The target was an Lrp/AsnC family transcriptional regulator from the TACK group.

Target sequence: MNSAYVLLTTNLGTEEEVMEELRSIPDVKEIFAVYGSYDIIAIINSETTQQIKELILTRLRRINNVKSTLTMHVVDKVSAAN

Starting antibody Fv, with each chain numbered sequentially: VH: QVQLQQSDAELVKPGASVKISCKASGYDLIGHAIHWVKQKPEQGLEWIGYIFMYSSTKKYNEKFKGKATLTADKSSSTAYMQLNSLTSEDSAVYFCKMAAKHYWGQGTTLTVSS VL: DIVMTQSQKFMSTSLGNRVSVTCKASQNVQRFLAWFQQKPGQSPKTLIYSARRRQSGVPDRFTGSGSGTDFTLTINNVQSEDLAEYFCQQSYQHPLTFGGGTKLEIK

Folding the sequences together gives this model.
Amino acid sequence: MNSAYVLLTTNLGTEEEVMEELRSIPDVKEIFAVYGSYDIIAIINSETTQQIKELILTRLRRINNVKSTLTMHVVDKVSAAN
Amino acid sequence: QVQLQQSDAELVKPGASVKISCKASGYDLIGHAIHWVKQKPEQGLEWIGYIFMYSSTKKYNEKFKGKATLTADKSSSTAYMQLNSLTSEDSAVYFCKMAAKHYWGQGTTLTVSS
Amino acid sequence: DIVMTQSQKFMSTSLGNRVSVTCKASQNVQRFLAWFQQKPGQSPKTLIYSARRRQSGVPDRFTGSGSGTDFTLTINNVQSEDLAEYFCQQSYQHPLTFGGGTKLEIK
């Protein structure tokens, strides 16, 4: 299983609309509204990194009110001790 | 509004199987989850499950596991639902629905009759 | 499973009136609640998503309110074309579940 963090910027006041459309995409596991240079972080899981790249290009970037995306592919993940 | 196009009404005998299709004219479904919903007049609406056309990821309502099988044909951008071992309880109108944009199919009436 | 309850199965009103259709979730669904309209012989049509957001092309006289467990669809200035059944549906968790519906009659 491969993962990426996708940072999105949106048109002003449209964050909830974009988050709702992201929620409709099954490979999008988590969605965060954030403060800062970006408005939304989406976590995507798929079988391959190529599938993640294609999903971002063909689906996420075409969401109305998405201005830009920045993709950070996960290289390694470690869980903190419980 | 875009209307999803479903296959025609079916009249079938108990024990048979049926396969219902769902496609959008001029709109690519590949990046979208296609949901299936059952409607009987006195029982309302029941969610059957979805298929994400891109990855073929599926989720079923536990009630419909073994009854329904969701598949997709990416080359024709068509989603399918197969219903197996039909009984009179399966007589209903079945809708497909695109999760995003909330487009609905016109419905496919299934009648299971001896 | 999250049970969605629409306690009024039938409602009757006159043109121009305001009506409110209620929906109660058996547990907190946050704002992940949609309202659908189904006219006789037709497929459902989405009116409201995310509890309060009106779908494109839906008249302003339809409004949604509530969060958590208690939700309301309000139809102001009821028109003859509003003769339909209205369903709520939660999308907070699987399985997605629908309310039993409220049939609106117009005198």

All structures and binding effects here were inferred by computation, not observed in experiments.

VH Phe52 to Leu with VH Ala99 to Ile was predicted to reduce affinity sharply compared with the parent, the starting Fv. In CDR-H2, Phe52 had rested against the target loop of Ile25, Pro26 and Asp27, while Ala99 only grazed target Ser24. The mutant had no reliable binding pose, and the two effects could not be separated.

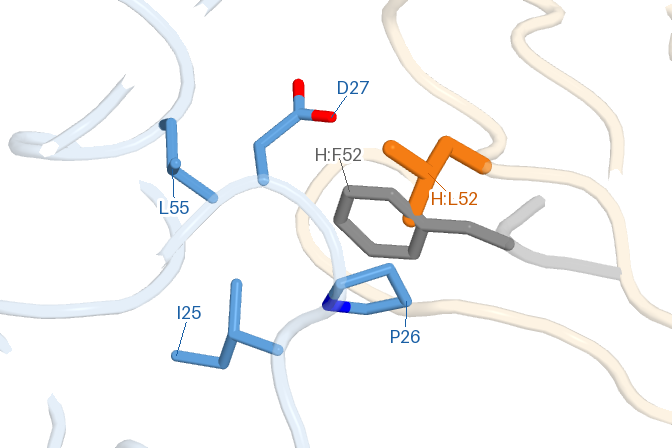
VH Phe52 to Leu near target Ile25, Pro26 and Asp27, with the old side chain gray, the new one orange and target residues blue. The close-ups each come from a single predicted structure, whose polar contacts are dashed; the discussion ignores those that don't recur across predictions.

Following VH Ala100 to Glu and VL Phe32 to Tyr, predicted binding was reduced. Ala100 had packed against target Glu21. Glu100 gained a salt bridge to target Arg59 but sat close to Glu21, so repulsion may have outweighed the gain. VL Tyr32 lay against target Arg23, just as Phe had.

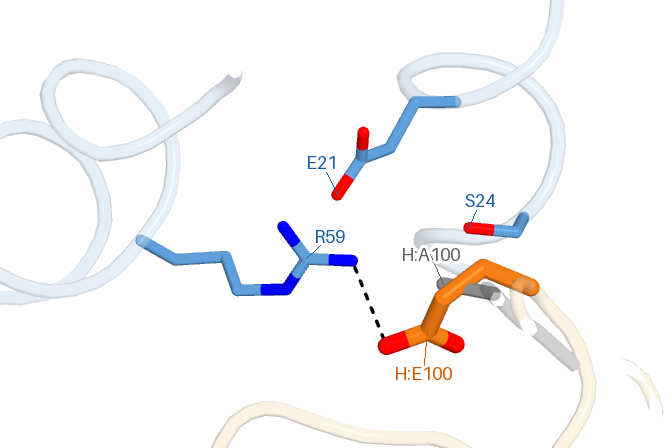
VH Ala100 to Glu near target Glu21, Ser24 and Arg59.

The mutant combining VH His32 to Ser and VL Tyr92 to Gln was expected to bind far more weakly than the parent. His32 had packed and hydrogen-bonded with target Arg59, whereas Tyr92 only brushed target Arg23. No dependable pose emerged. Serine may be too small to cover Arg59, though either mutation could have been responsible.

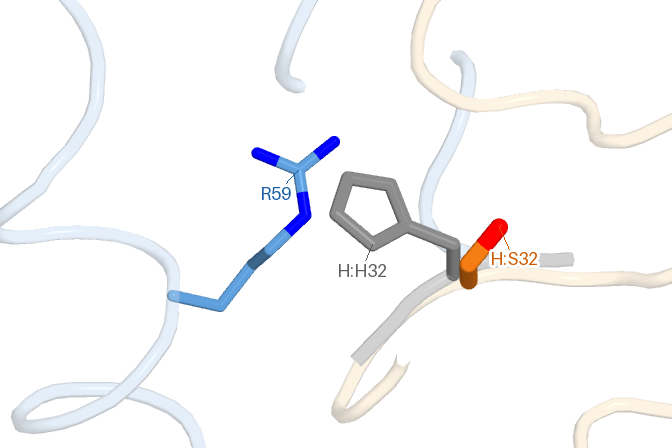
VH His32 to Ser beside target Arg59.

Relative to the parent, VH Gly31 to Asp with VH Tyr54 to His strongly disfavored complex formation in the model. The Gly31 backbone had hydrogen-bonded to target Arg59, and Tyr54 to target Glu54 and the Gln51 backbone. The mutant could not be placed with confidence, but an added acid near the target's Glu54 was one plausible problem.

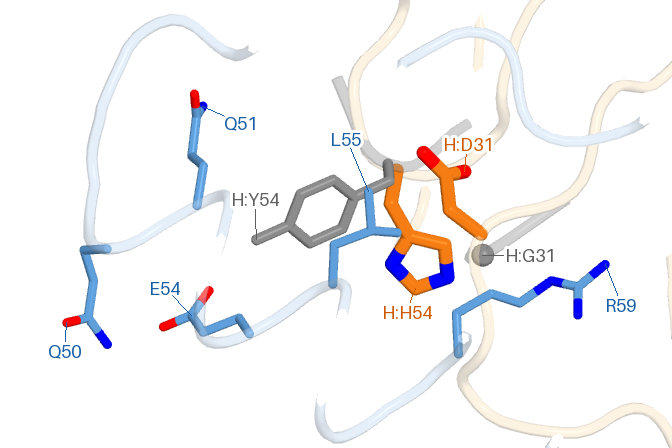
VH Gly31 to Asp and Tyr54 to His, overlaid on the parent's pose, near target Gln51, Glu54 and Arg59.

VL Ser50 to Lys produced looser predicted binding than the parent. This CDR-L2 serine had hydrogen-bonded to target Glu20. Lysine might seem a natural partner for an acidic helix, yet it hardly reached Glu16 or Glu20 and formed no salt bridge.

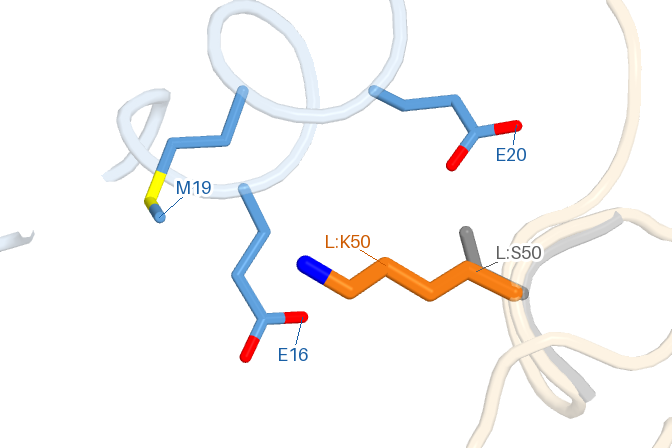
VL Ser50 to Lys near target Glu16 and Glu20.

VL Ser91 to Tyr was predicted to enhance affinity, and this mutant became the parent. The CDR-L3 position kept its backbone hydrogen bond to target Arg23, while tyrosine added packing and a hydrogen bond with target Glu20, apparently taking over from VL Ser50, which lost its own. Elsewhere, VH Tyr54 gained packing on target Leu55, VH Ser55 hydrogen-bonded to target Asp27, and the VL Tyr92 backbone bonded to Arg23.

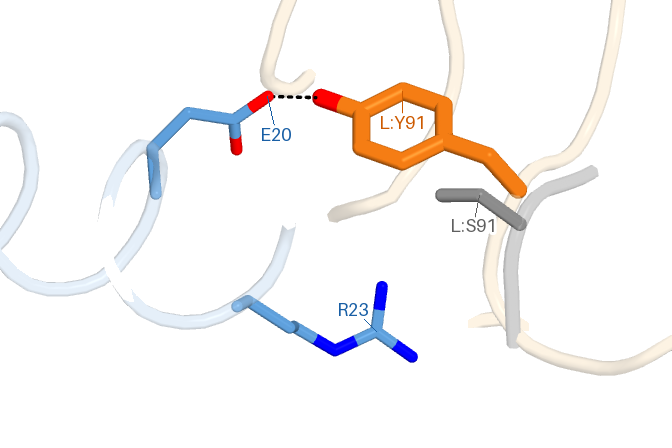
VL Ser91 to Tyr beside target Glu20 and Arg23.

After VH His32 to Tyr and VL Ser50 to Lys, computed binding was reduced. Tyr32 still packed on target Arg59 but lacked histidine's hydrogen bond, and Lys50, like the serine in this parent, only skimmed target Glu20. The bond from VH Ser55 to target Asp27 also disappeared. Lysine had already fared poorly alone, so tyrosine was not necessarily to blame.

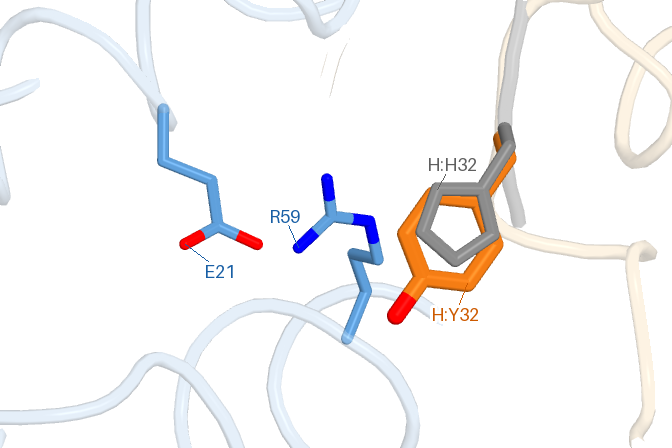
VH His32 to Tyr near target Glu21 and Arg59.

The mutant with VH Gly31 to Tyr and VH His32 to Tyr was expected to bind more strongly, and it replaced the parent. In CDR-H1, Tyr31 kept the backbone bond to target Arg59, packed along Glu54, Thr58 and Arg59, and hydrogen-bonded to Glu54. Tyr32 again kept the Arg59 packing without the hydrogen bond. The new contacts pointed to Tyr31, although neither mutation was tested alone.

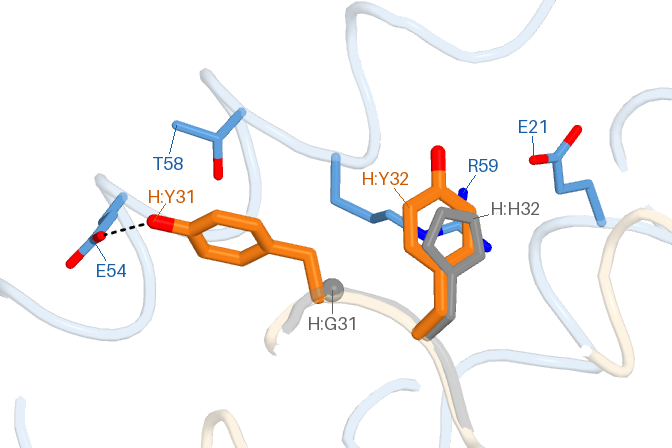
VH Gly31 to Tyr and His32 to Tyr near target Glu21, Glu54, Thr58 and Arg59.

Relative to the parent, VH Thr57 to Tyr left modelled complex formation about the same and was not kept. Threonine had packed on target Pro26, and tyrosine reached Asp27 as well. However, VH Phe52 lost its Asp27 contact, so the packing seemed merely to have changed hands.

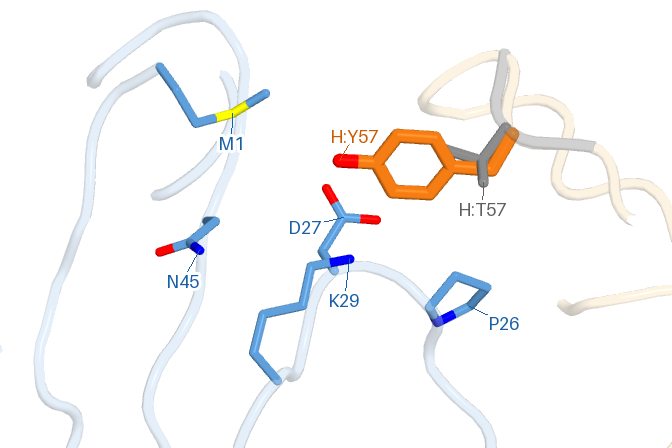
VH Thr57 to Tyr near target Pro26 and Asp27.

VH Phe52 to Leu, this time alone, produced much looser predicted binding. No reliable pose remained once the ring against target Ile25, Pro26 and Asp27 was gone. Leucine is also hydrophobic, so the flat aromatic face, which stacks well on proline, was probably what mattered.

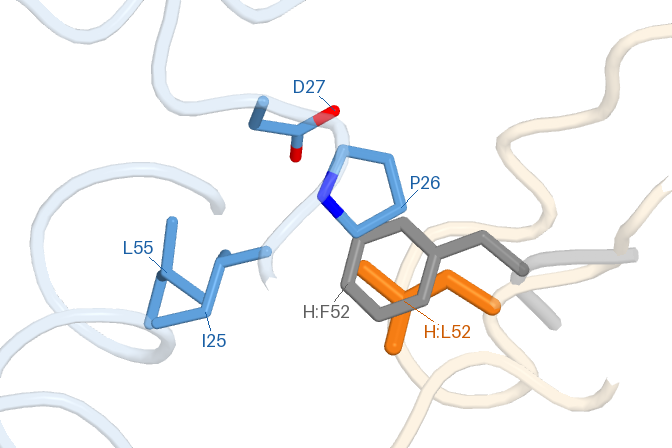
VH Phe52 to Leu beside target Ile25, Pro26, Asp27 and Leu55.

VH Tyr31 to Asp with VL Tyr91 to Ser was predicted to reduce affinity greatly. Both positions kept their backbone bonds, and Asp31 hydrogen-bonded to target Thr58, but the tyrosines' packing and their bonds to target Glu54 and Glu20 vanished. VL Tyr92 also lost its bond to target Arg23. A new salt bridge from VL Arg31 to target Glu16 evidently could not compensate.

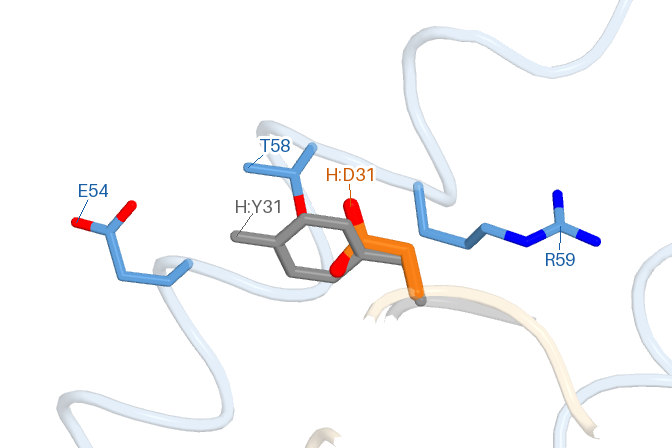
VH Tyr31 to Asp near target Glu54, Thr58 and Arg59.

Following VH Phe52 to Val and VH Tyr54 to Val, predicted binding dropped steeply, and no credible pose was found. Phe52 had covered the target's Pro26 loop, and Tyr54 the helix at Gln51, Glu54 and Leu55. Short, branched valines probably could not span either surface.

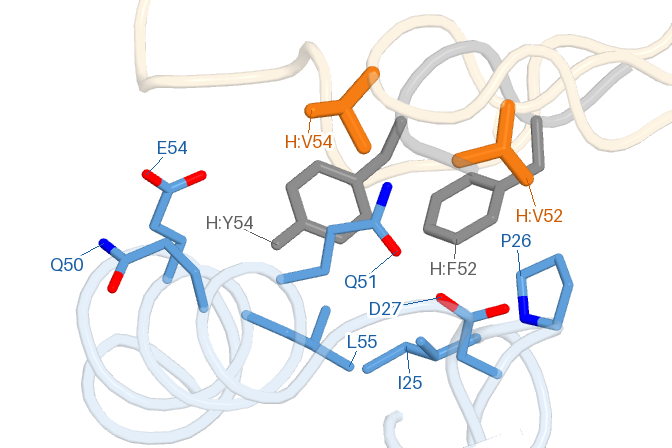
VH Phe52 to Val and Tyr54 to Val near target Ile25, Pro26, Asp27, Gln51, Glu54 and Leu55.

The mutant carrying VH Tyr31 to Glu and VH Tyr54 to Ile was expected to bind more weakly than the parent. Glu31 kept the backbone bond and formed a salt bridge with target Arg62, but gave up tyrosine's packing and its bond to target Glu54. Ile54 touched target Glu54 and Leu55 but lost Gln51. Even with VL Arg31 pairing with target Glu16, charge seemed a poor substitute for aromatic coverage.

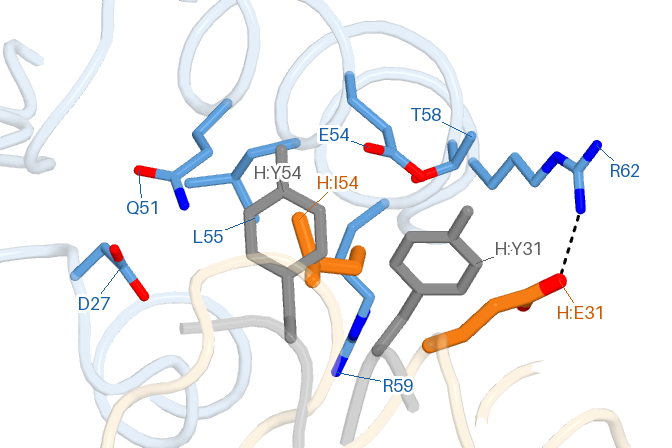
VH Tyr31 to Glu and Tyr54 to Ile near target Gln51, Glu54, Leu55, Arg59 and Arg62.

Relative to the parent, VH Tyr54 to Phe with VL Gln93 to Asn favored complex formation in the model, and both mutations were carried forward. Phe54 kept the packing on target Gln51, Glu54 and Leu55 without the hydrogen bond to the Gln51 backbone, so the hydroxyl appeared dispensable. Neither residue at VL 93 made steady target contact. The contacts did not explain the gain.

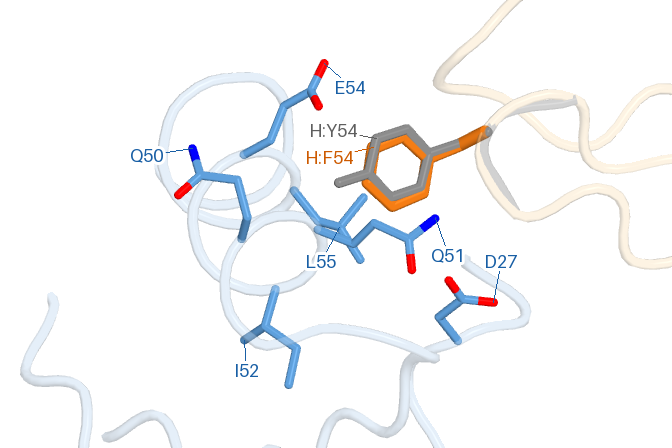
VH Tyr54 to Phe beside target Gln51, Glu54 and Leu55.

VH Tyr31 to Ser with VH Phe54 to Ile produced looser predicted binding than the parent. Ser31 still contacted target Thr58 and Arg59 but lost Glu54, which gained a salt bridge with VH Lys74. Ile54 touched the same three target residues as Phe. Both smaller side chains presumably covered less of the helix, though their effects were not separated.

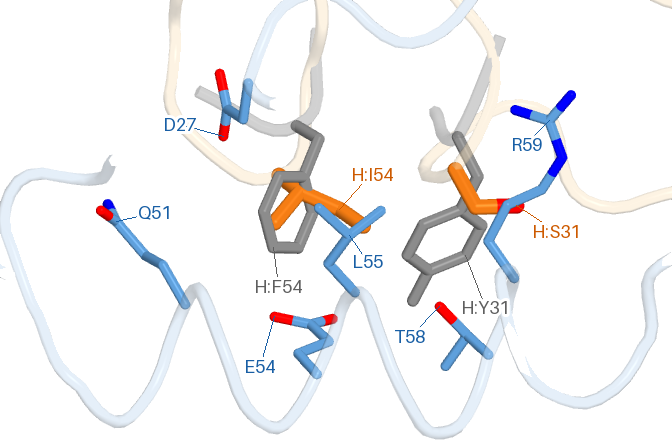
VH Tyr31 to Ser and Phe54 to Ile near target Gln51, Glu54, Leu55, Thr58 and Arg59.

The best design therefore carried VH Gly31 to Tyr, His32 to Tyr and Tyr54 to Phe, plus VL Ser91 to Tyr and Gln93 to Asn. It had a confidently modelled interface and was predicted to bind far better than the starting Fv.

Final sequence: VH: QVQLQQSDAELVKPGASVKISCKASGYDLIYYAIHWVKQKPEQGLEWIGYIFMFSSTKKYNEKFKGKATLTADKSSSTAYMQLNSLTSEDSAVYFCKMAAKHYWGQGTTLTVSS VL: DIVMTQSQKFMSTSLGNRVSVTCKASQNVQRFLAWFQQKPGQSPKTLIYSARRRQSGVPDRFTGSGSGTDFTLTINNVQSEDLAEYFCQQYYNHPLTFGGGTKLEIK

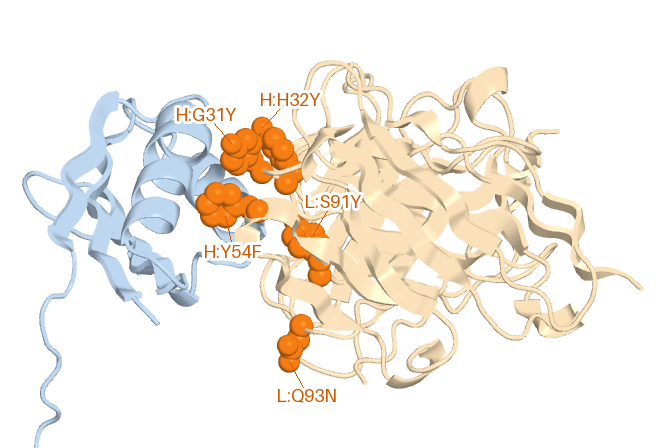
The final complex, with the target pale blue, the binder pale orange and side chains that differ from the start as orange spheres.

Overall, the predictions favored aromatic side chains against this largely charged surface. The clearest single-mutation evidence supported Phe at VH 52, on the target's Pro26 loop, and Tyr at VL 91, which both packed on and hydrogen-bonded to target Glu20. Paired mutations supported Tyr at VH 31 and Phe at VH 54 along the target helix from Gln51 to Arg59, with a ring at VH 32 against Arg59. Positive charge complemented the target's acids in the final model, where VL Arg31, Arg52 and Arg53 paired with Glu16, and VH Lys101 with Glu21.

The predictions argued against Lys at VL 50 and against shrinking the interface rings. With less certainty, since those mutations came in pairs, they also disfavored acids at VH 31 or VH 100. A new salt bridge was not enough in any mutant that also sacrificed aromatic packing or brought like charges together.